# Mutating a minibinder against a Streptomycetaceae DUF3168 protein

The target was a DUF3168 domain-containing protein from Streptomycetaceae.

Target sequence: MIARLPVTRALAALLAAATGRPCGVGALPRTDAGAPEALPYCVLHPLPWDVQGAPFSDRSEDASALYQAVCVAETTEQAEWLADRVRAAVLERDRVTGRWLHQLDLQPGVTCRGRSIDIDAGTEQAPGDGIVDYMIRFRLDLTSPA

Starting binder sequence: DLDDVIEAIFQRILRFLLRTHMYFLFKEERARQDGDDDKERYYHLMAEFFYQLFLFVTQLYEAFRKRRAADEAQQQ

In silico complex, binder last:
């Protein structure tokens, strides 16, 4: 059984580490003191998963994990800058080995077979607050041996 | 094509719901900083409402995408 929370935490940590900017999960990211982080930052929203496989068999369990990443900034340029870094964090591969450049710290026995952009929705200024966001939906294809 | 129109409608609705959720997250934070507990509570509830609606519509959209993918496989 692939646990959802560890995957969400792994992706949020990957984004924060690789982009160099804070990443919240379903909420605005905060400093240790509880104050909101400065822009730009990312907010990661877990979406409903699709799980396939035969538990209690000799076959692997597969899951399609969906995540919405919202890159939040004061300007379109900043939002696009962060979105470029988020795409690279998730999708970039080592030129020599072909492996993912940034690792997901998953539970033992869980591997990510694939990472893709599901929807790249782009930027739009949110009404009434002067904030720009850039929305990207990622898909992680996860597997766990029986 | 009707499925293309439905796809576009779903993406527009999902974008709107998530942005409205984010808008209320920012309003909640401003109310918290201002010390306005009543507004903070209201914006928190609104942010939660739009997030739950976003998740609900996401489930409908994923069901539509699965049906569409199955239909395309049968036609090939």
């Amino acid at each position: 059984m692939i646990a959802r929370l560890p995957v969400t935490r792994a992706l949020a940590a990957l984004l924060a580490a690789a982009t160099g900017r804070p990443c919240g999960v379903g909420a605005l990211p905060r400093t240790d003191a509880g104050a909101p982080e400065a822009l730009p930052y990312c907010v990661l929203h877990p979406l409903p998963w699709d799980v396939q496989g035969a538990p209690f068999s000799d076959r692997s369990e597969d899951a399609s994990a969906l995540y919405q990443a919202v890159c939040v900034a004061e300007t379109t340029e900043q939002a696009e800058w962060l979105a470029d870094r988020v795409r690279a964090a998730v999708l970039e591969r080592d030129r020599v080995t072909g492996r993912w450049l940034h690792q997901l710290d998953l539970q033992p026995g869980v591997t990510c077979r694939g990472r893709s952009i599901d929807i790249d929705a782009g930027t739009e200024q949110a009404p009434g607050d002067g904030i720009v966001d850039y929305m990207i939906r990622f898909r992680l294809d996860l597997t766990s041996p029986a | 094509d009707l499925d293309d129109v439905i796809e576009a409608i779903f993406q527009r609705i999902l974008r709107f719901l998530l942005r409205t959720h984010m808008y209320f997250l920012f309003k909640e934070e401003r109310a918290r900083q201002d010390g306005d507990d009543d507004k903070e509570r209201y914006y928190h509830l609104m942010a939660e409402f739009f997030y739950q609606l976003f998740l609900f519509v996401t489930q409908l959209y994923e069901a539509f995408r699965k049906r569409r993918a199955a239909d395309e496989a049968q036609q090939q």

Every complex described here was modeled, and every binding outcome is a prediction from those models rather than a measurement.

## 1. Phe26 to Thr

The first mutant changed Phe26 to Thr in helix 1 of the binder, where the ring had rested against the target's Leu28, Val72 and Ile131. The mutation was predicted to be harmful, and the starting design remained the incumbent. Threonine only grazed Leu28, and was probably too short to cover this hydrophobic patch.

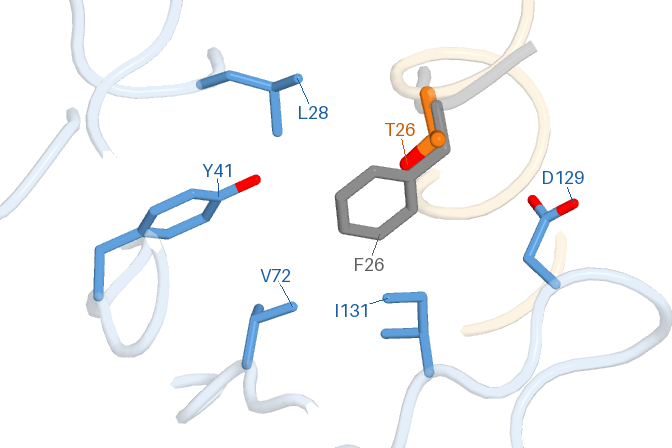
Phe26 to Thr is shown near the target's Leu28, Val72 and Ile131, with the old side chain gray, the new one orange and target residues blue. Only one of the repeated predictions is pictured each time, with dashes for its possible hydrogen bonds; the text follows the consensus of the predictions, so the two can differ.

## 2. Glu62 to Ala

In helix 2, Glu62 went to Ala. The glutamate had lain against the target's Leu66 and formed a salt bridge with Arg137, though it also sat near the acidic Asp118. Predicted affinity was much lower. The mutant could not be placed reliably on the target, so its contacts were unknown, but losing the acid beside a target arginine was a plausible cause.

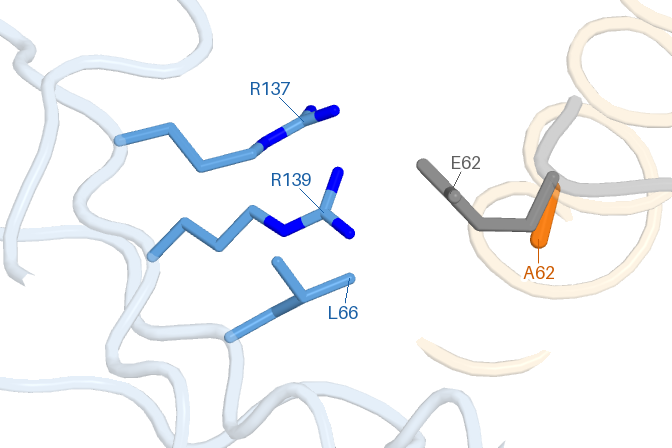
Glu62 to Ala is shown with the target's Leu66, Arg137 and Arg139.

## 3. Leu14 to Gln

Leu14, in helix 1, had only brushed the target's Arg137, and was changed to Gln. This was predicted to be beneficial, and the mutant became the incumbent. The new amide hydrogen-bonded to Arg137, likely suiting that charged group better than a hydrocarbon had. The binder's Glu62 now paired with the target's Arg139 instead of Arg137, and the binder's Arg65 no longer lay close to Arg137, which may have eased repulsion.

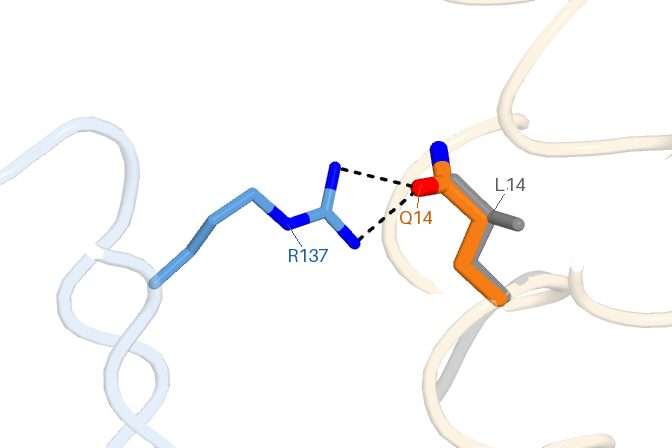
Leu14 to Gln is shown beside the target's Arg137.

## 4. Arg12 to Lys, His21 to Tyr

Two mutations came together in helix 1: Arg12 to Lys and His21 to Tyr. Arg12 had no lasting partner on the target, and His21 had just reached the target's His45. The pair was predicted to be strongly deleterious.

Lys12 stayed free, while Tyr21 leaned on His45 and hydrogen-bonded to the backbone of the target's Gly26. However, the binder's Gln14, Met22 and Glu29 lost their respective contacts with Arg137, Val70 and Leu28. The larger ring may have shifted the helix, although this mutant alone could not separate the two mutations.

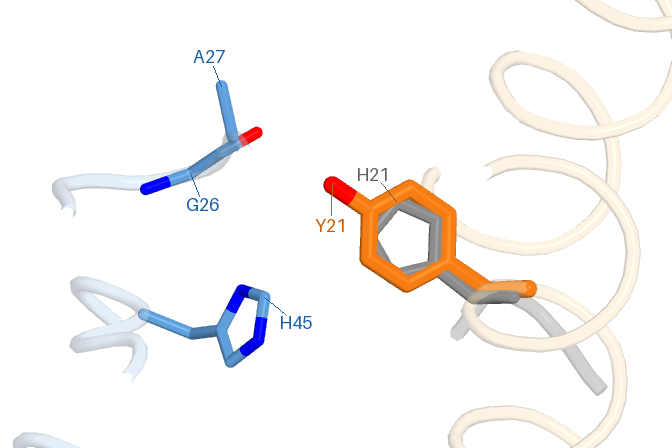
His21 to Tyr is shown with the target's Gly26 and Ala27.

## 5. Leu18 to Lys, Phe26 to Trp, Tyr51 to Phe

This mutant combined Leu18 to Lys, Phe26 to Trp and Tyr51 to Phe. Leu18 had sat on the target's strands among His45, Gln68, Val70 and Met135, and Phe26 on its hydrophobic patch. Tyr51, in helix 2, had touched His45 and hydrogen-bonded to the backbone of the target's Pro46. Predicted affinity was lower.

Lys18 gained a hydrogen bond to His45 but left Val70, Trp26 traded Val72 for the target's Asp129, and Phe51 lost the backbone bond. The binder's Leu25 also came away from Leu28. Poorer hydrophobic packing was a reasonable explanation, though no single mutation could be blamed.

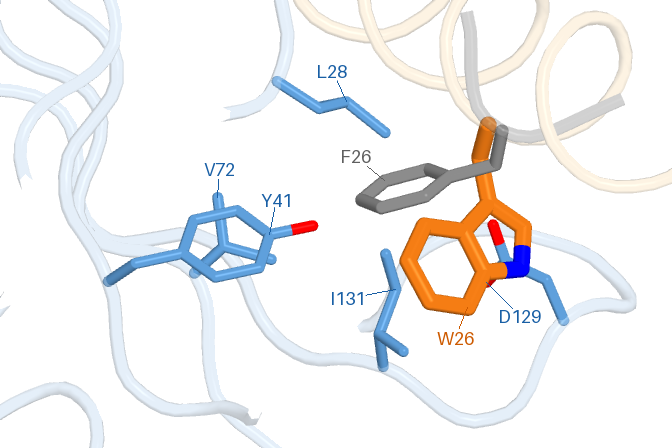
Phe26 to Trp is shown among the target's Leu28, Val72, Asp129 and Ile131.

## 6. Gln14 to His, Glu62 to Phe

Here Gln14 to His accompanied Glu62 to Phe. The glutamine had been hydrogen-bonded to the target's Arg137, and the glutamate had touched Leu66 and paired with Arg139. Together the mutations were predicted to be very harmful.

His14 kept the hydrogen bond. Phe62 lay against the target's Pro48 and Leu66 but could form no salt bridge, and in helix 1 Met22 and Leu25 lost Val70 and Leu28. Given the alanine result, the missing acid was the likelier culprit.

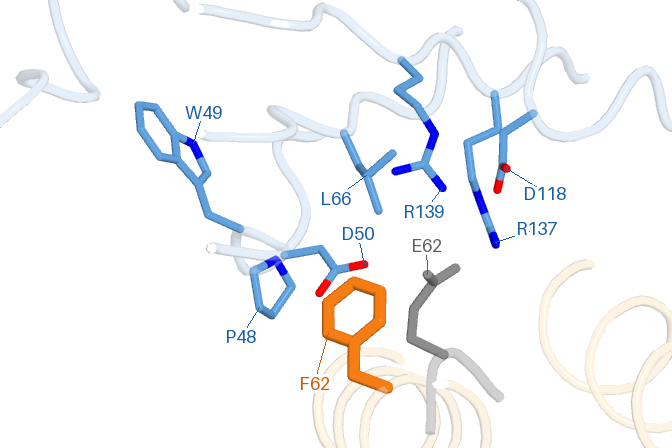
Glu62 to Phe is shown near the target's Pro48, Leu66, Asp118 and Arg139.

## 7. Arg12 to Lys

Arg12 to Lys was next tried alone, at a position with no persistent hold on the target. It was predicted to be harmless but brought no gain, so the incumbent stood. Lysine kept the charge and likewise found no partner. This pointed to His21 to Tyr as the main source of the loss in mutant 4.

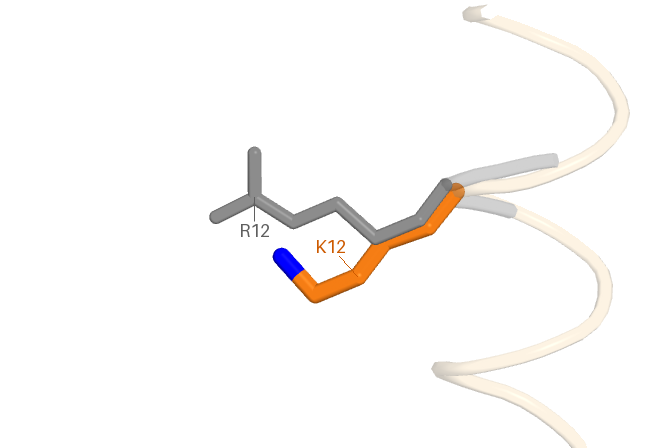
Arg12 to Lys is shown, with no target residue close enough to draw.

## 8. Arg19 to Thr, Met22 to Trp, Arg65 to Gly

The mutations were Arg19 to Thr and Met22 to Trp in helix 1, and Arg65 to Gly in helix 2. Arg19 had formed salt bridges with the target's Glu124 and Asp133, bonded to the Glu124 backbone and touched Gln125. Met22 had covered the target's Val43 and Val70, and Arg65 had paired with Asp118.

Predicted affinity was far lower, and the model offered no trustworthy binding mode. Lost salt bridges, a bulky indole over the valines or a helix loosened by glycine could each have contributed.

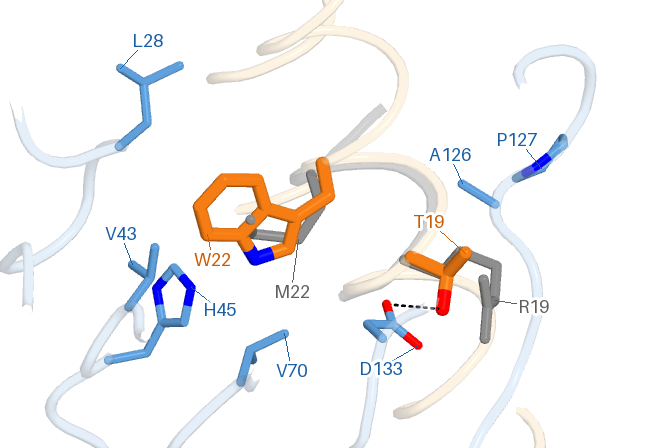
Met22 to Trp and Arg19 to Thr are shown near the target's Val43, Val70, Pro127 and Asp133.

## 9. Gln11 to Phe, Arg19 to Asn

Gln11, which had rested on the target's Ile119, went to Phe, and Arg19, the partner of Glu124 and Asp133, went to Asn. The combination was predicted to be severely deleterious. Again the binder's placement was too uncertain to read contacts from. Both mutants lacking Arg19 had fared badly, suggesting that these target acids favored a long, positive side chain, but neither had isolated that change.

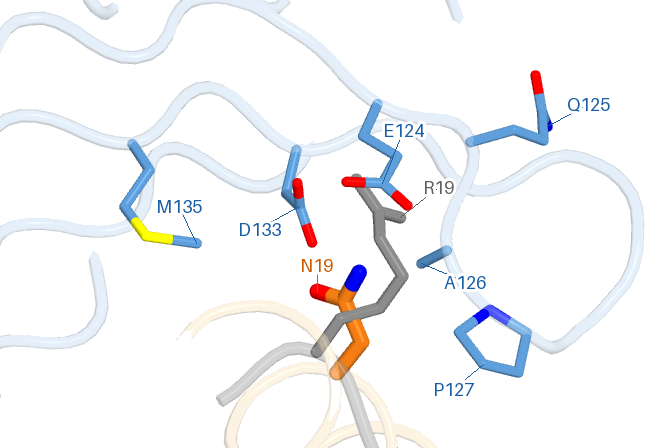
Arg19 to Asn is shown with the target's Glu124, Gln125 and Asp133.

## 10. Met22 to Arg, Glu29 to His, Tyr61 to Met

This mutant carried Met22 to Arg, Glu29 to His and Tyr61 to Met. Met22 had lain over the target's Val43 and Val70, and Tyr61 against Ile119. Glu29, farther along helix 1, had touched the target's Leu28 and Pro36 and paired with Arg30.

Predicted affinity was much lower, and no dependable complex emerged. Putting a charge over the valines may have been costly, as may breaking the Arg30 salt bridge, but the effects could not be separated.

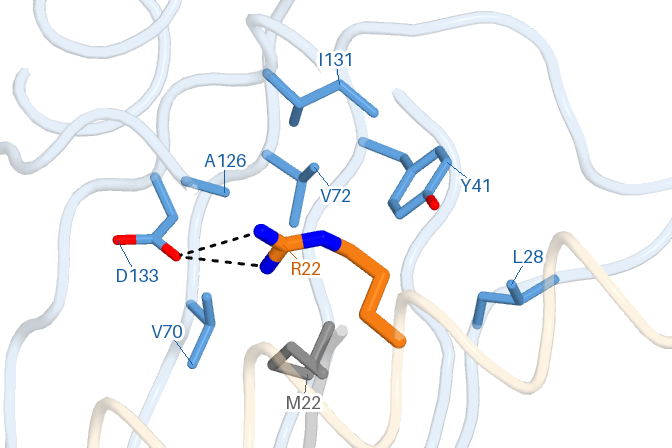
Met22 to Arg is shown near the target's Leu28, Val70, Val72 and Asp133.

## 11. Phe26 to Lys

Phe26 to Lys replaced the ring that had covered the target's Leu28, Val72 and Ile131. The change was predicted to be harmful. Lysine kept only Ile131 from that patch and formed a salt bridge with the target's Asp133, while the binder's Arg19 lost its own bridge to that residue. The mutant had apparently given up hydrophobic packing merely to exchange one ion pair for another.

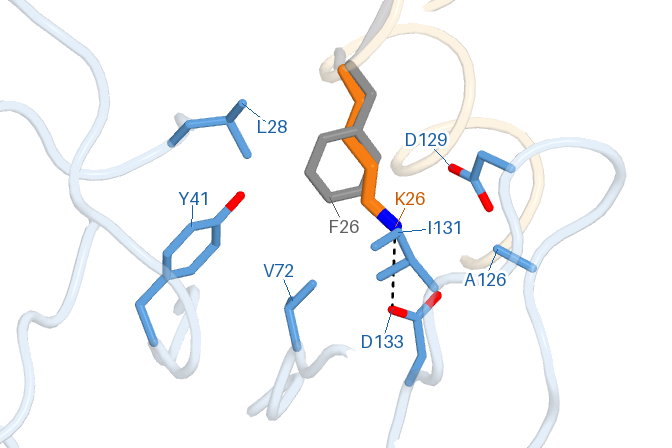
Phe26 to Lys is shown with the target's Leu28, Val72, Ile131 and Asp133.

## 12. Glu62 to Val

Glu62, still touching the target's Leu66 and paired with Arg139, was changed to Val. On its own, this was predicted to be strongly deleterious. Valine made only glancing contact with the target's Pro48, Asp50 and Leu66. The binder's Thr58 and Arg32 picked up contacts, while Met22 lost Val70. Small, branched and aromatic replacements had now all done poorly at position 62, which argued that the negative charge mattered.

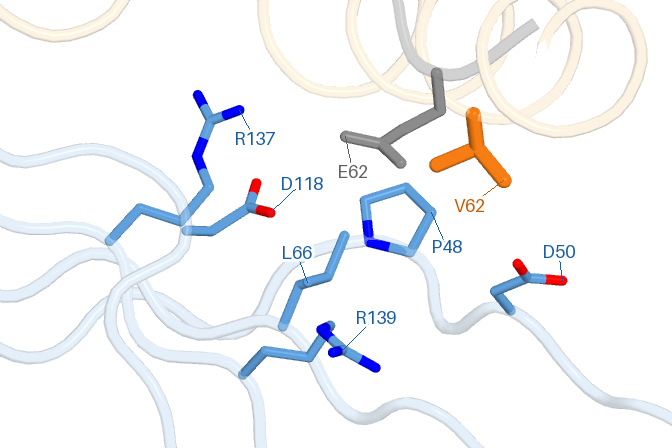
Glu62 to Val is shown among the target's Pro48, Asp50, Leu66 and Arg139.

## 13. Gln11 to Leu, Phe26 to His, Phe54 to Gln

Gln11 to Leu, Phe26 to His and Phe54 to Gln were made together. Gln11 had touched the target's Ile119, Phe26 the patch around Val72, and Phe54, in helix 2, the target's Leu47. Predicted affinity was lower.

Leu11 and Gln54 kept those partners, and Gln54 added a hydrogen bond to the target's Gln68. His26 retained only Ile131, and the binder's His21 displaced Leu18 as a partner of the target's His45. Thinner coverage at position 26 fitted the earlier results, though the other mutations may have contributed.

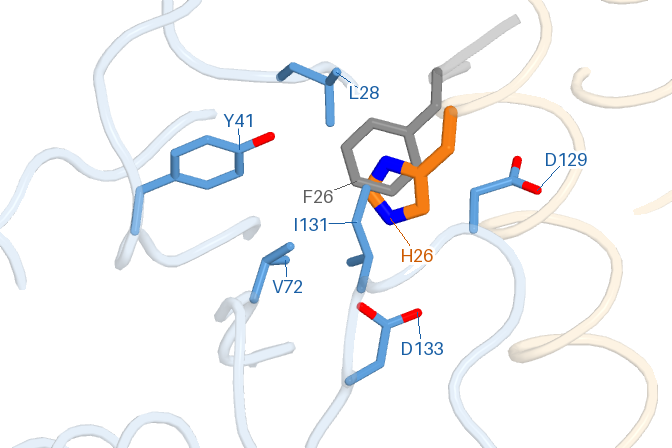
Phe26 to His is shown with the target's Leu28, Val72 and Ile131.

## 14. Phe26 to Tyr, Tyr61 to Glu, Lys66 to Met

This mutant joined Phe26 to Tyr with Tyr61 to Glu and Lys66 to Met, the latter two in helix 2. Phe26 had covered its usual patch, Tyr61 had met the target's Ile119, and Lys66 had paired with the target's Asp50. The set was predicted to be very harmful.

Tyr26 held only Leu28, and Met66 lost the salt bridge. Glu61 left Ile119 to pair with the target's Arg137, which lost its hydrogen bond to the binder's Gln14. The new ion pair seemed a poor return for these scattered losses.

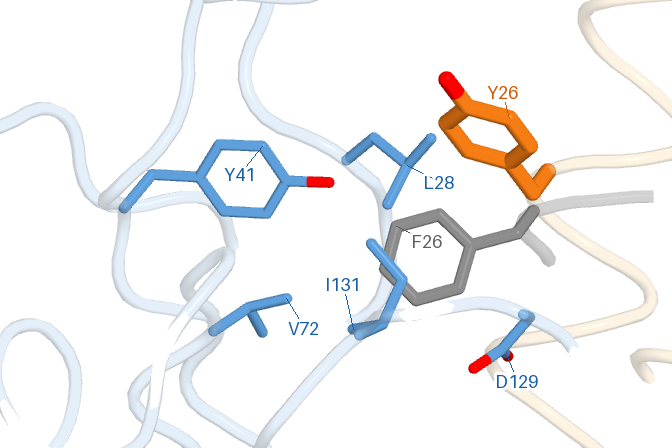
Phe26 to Tyr is shown near the target's Leu28, Val72 and Ile131.

## 15. Arg15 to Gln, Thr58 to Val

Arg15 to Gln in helix 1 came with Thr58 to Val in helix 2. The arginine had rested on the target's Ala121, bonded to its backbone and paired with Glu124. The threonine had only skimmed the target's Leu47, Pro48 and Arg137. The pair was predicted to be helpful, and both mutations passed into the new incumbent.

Gln15 kept just the packing against Ala121, while Val58 settled against Leu47. Replacing a hydroxyl with a methyl beside a leucine plausibly helped, and in this design the binder's Arg12 paired with Glu124, perhaps compensating for Arg15. Neither mutation was tested alone.

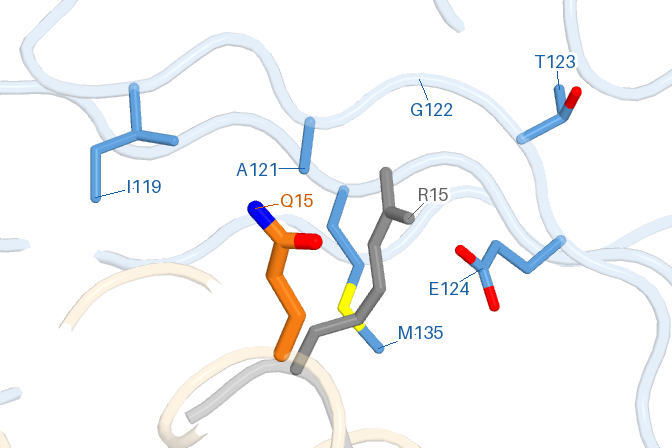
Arg15 to Gln is shown with the target's Ala121, Gly122, Thr123 and Glu124.

## 16. Leu45 to Asn, Tyr51 to Lys, Arg65 to Lys

Helix 2 received Leu45 to Asn, Tyr51 to Lys and Arg65 to Lys. The binder's Leu45 had made no regular contact with the target. Tyr51 had engaged the target's His45 and Pro46 backbone, and Arg65 had paired with Asp118 while lying near Arg139. Predicted affinity was higher, and this mutant took over as the incumbent.

Asn45 remained off the interface, Lys51 only brushed the target's Gly26, and Lys65 had the same neighbors as the arginine. The binder's Val58 extended its packing to Pro48, but the contacts did not clearly explain the gain.

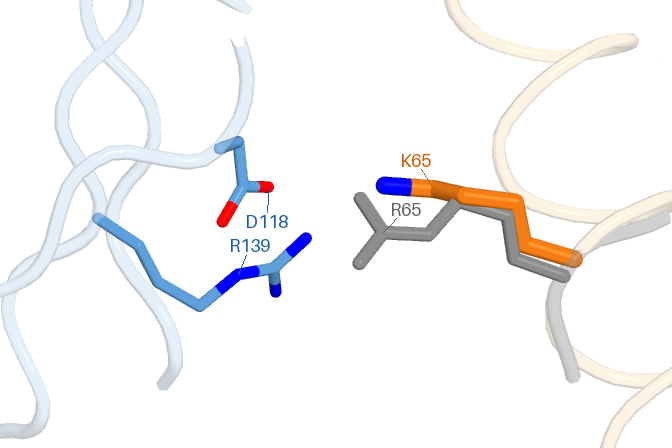
Arg65 to Lys is shown with the target's Asp118 and Arg139.

## 17. Gln15 to Glu

Gln15, lying against the target's Ala121, went to Glu. The mutation was predicted to be neutral and was not kept. Glutamate touched Ala121 and also Met135, but brought its charge near the target's Glu124, which lost its bridge to the binder's Arg12. The extra packing may have offset the poorer electrostatics.

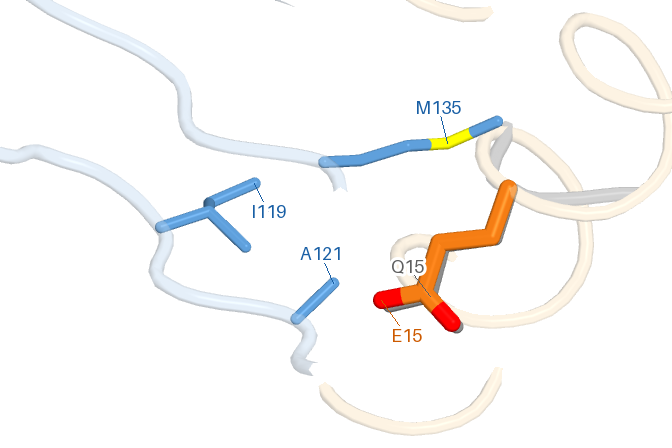
Gln15 to Glu is shown near the target's Ile119, Ala121 and Met135.

## 18. Phe26 to Tyr, Tyr61 to Glu, Lys65 to Arg

Phe26 to Tyr and Tyr61 to Glu returned, now with Lys65 to Arg. The old residues had contacted, respectively, the target's patch around Val72, its Ile119 and its Asp118. The combination was predicted to be deleterious.

This time Tyr26 covered the whole patch and hydrogen-bonded to the target's Asp133, so lost packing there could not explain the result. Glu61 again exchanged Ile119 for a bridge to Arg137, and Arg65 kept Asp118 but lay near both Arg137 and Arg139. The cost may have arisen in helix 2, although the tyrosine hydroxyl was not ruled out.

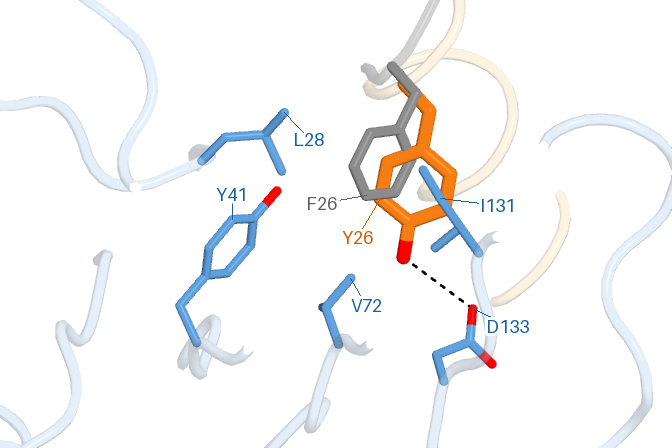
Phe26 to Tyr is shown among the target's Leu28, Val72, Ile131 and Asp133.

## 19. Gln15 to Leu, Asp34 to Asn, Gln59 to Met

Gln15 to Leu, Asp34 to Asn and Gln59 to Met were combined. Gln15 had touched the target's Ala121 and Gln59 its Pro48, while Asp34, in helix 1, lay clear of the interface. Predicted affinity was essentially unchanged, and the incumbent stayed.

Leu15 added Met135, Met59 kept Pro48, and Asn34 found no partner. The binder's Arg12 lost Glu124 and Tyr61 lost Ile119, so gains and losses may have canceled.

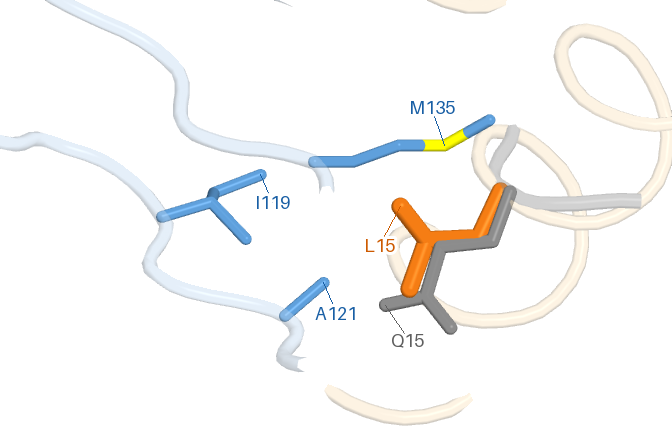
Gln15 to Leu is shown with the target's Ile119, Ala121 and Met135.

## What the predictions favor

The best design was mutant 16, carrying Leu14 to Gln, Arg15 to Gln, Leu45 to Asn, Tyr51 to Lys, Thr58 to Val and Arg65 to Lys. Its interface was modeled with confidence, and its predicted affinity was far higher than that of the starting design.

Final binder sequence: DLDDVIEAIFQRIQQFLLRTHMYFLFKEERARQDGDDDKERYYHNMAEFFKQLFLFVVQLYEAFKKRRAADEAQQQ

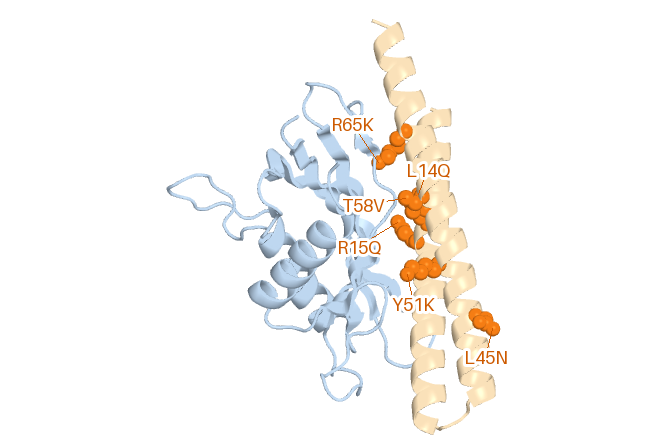
The final complex is shown with the target pale blue, the binder pale orange and the side chains that differ from the start as orange spheres.

The predictions favored a hydrophobic face on helix 1: Leu18 and Met22 over the target's strands around Val70, and Phe26 across Leu28, Val72 and Ile131. On helix 2, the binder's Phe54, Leu55 and Val58 covered the target's Leu47 and Pro48, and Tyr61 met Ile119.

Around this core, the predictions favored polar partners for the target's charges. Single mutations supported an acid at binder position 62, near Arg139, and glutamine at 14, for Arg137. The binder's Arg19, Glu29, Lys65 and Lys66 paired with the target's Glu124, Arg30, Asp118 and Asp50, respectively, but were changed only alongside other residues. Position 15 tolerated amide, acidic and aliphatic side chains.

The clearest things to avoid were nonpolar residues at binder position 62 and small or charged ones at 26. Less direct evidence weighed against tyrosine at 21, short neutral residues at 19, charges at 18 or 22, and glutamate at 61. New hydrogen bonds and salt bridges generally did not raise predicted affinity when they came at the expense of existing packing.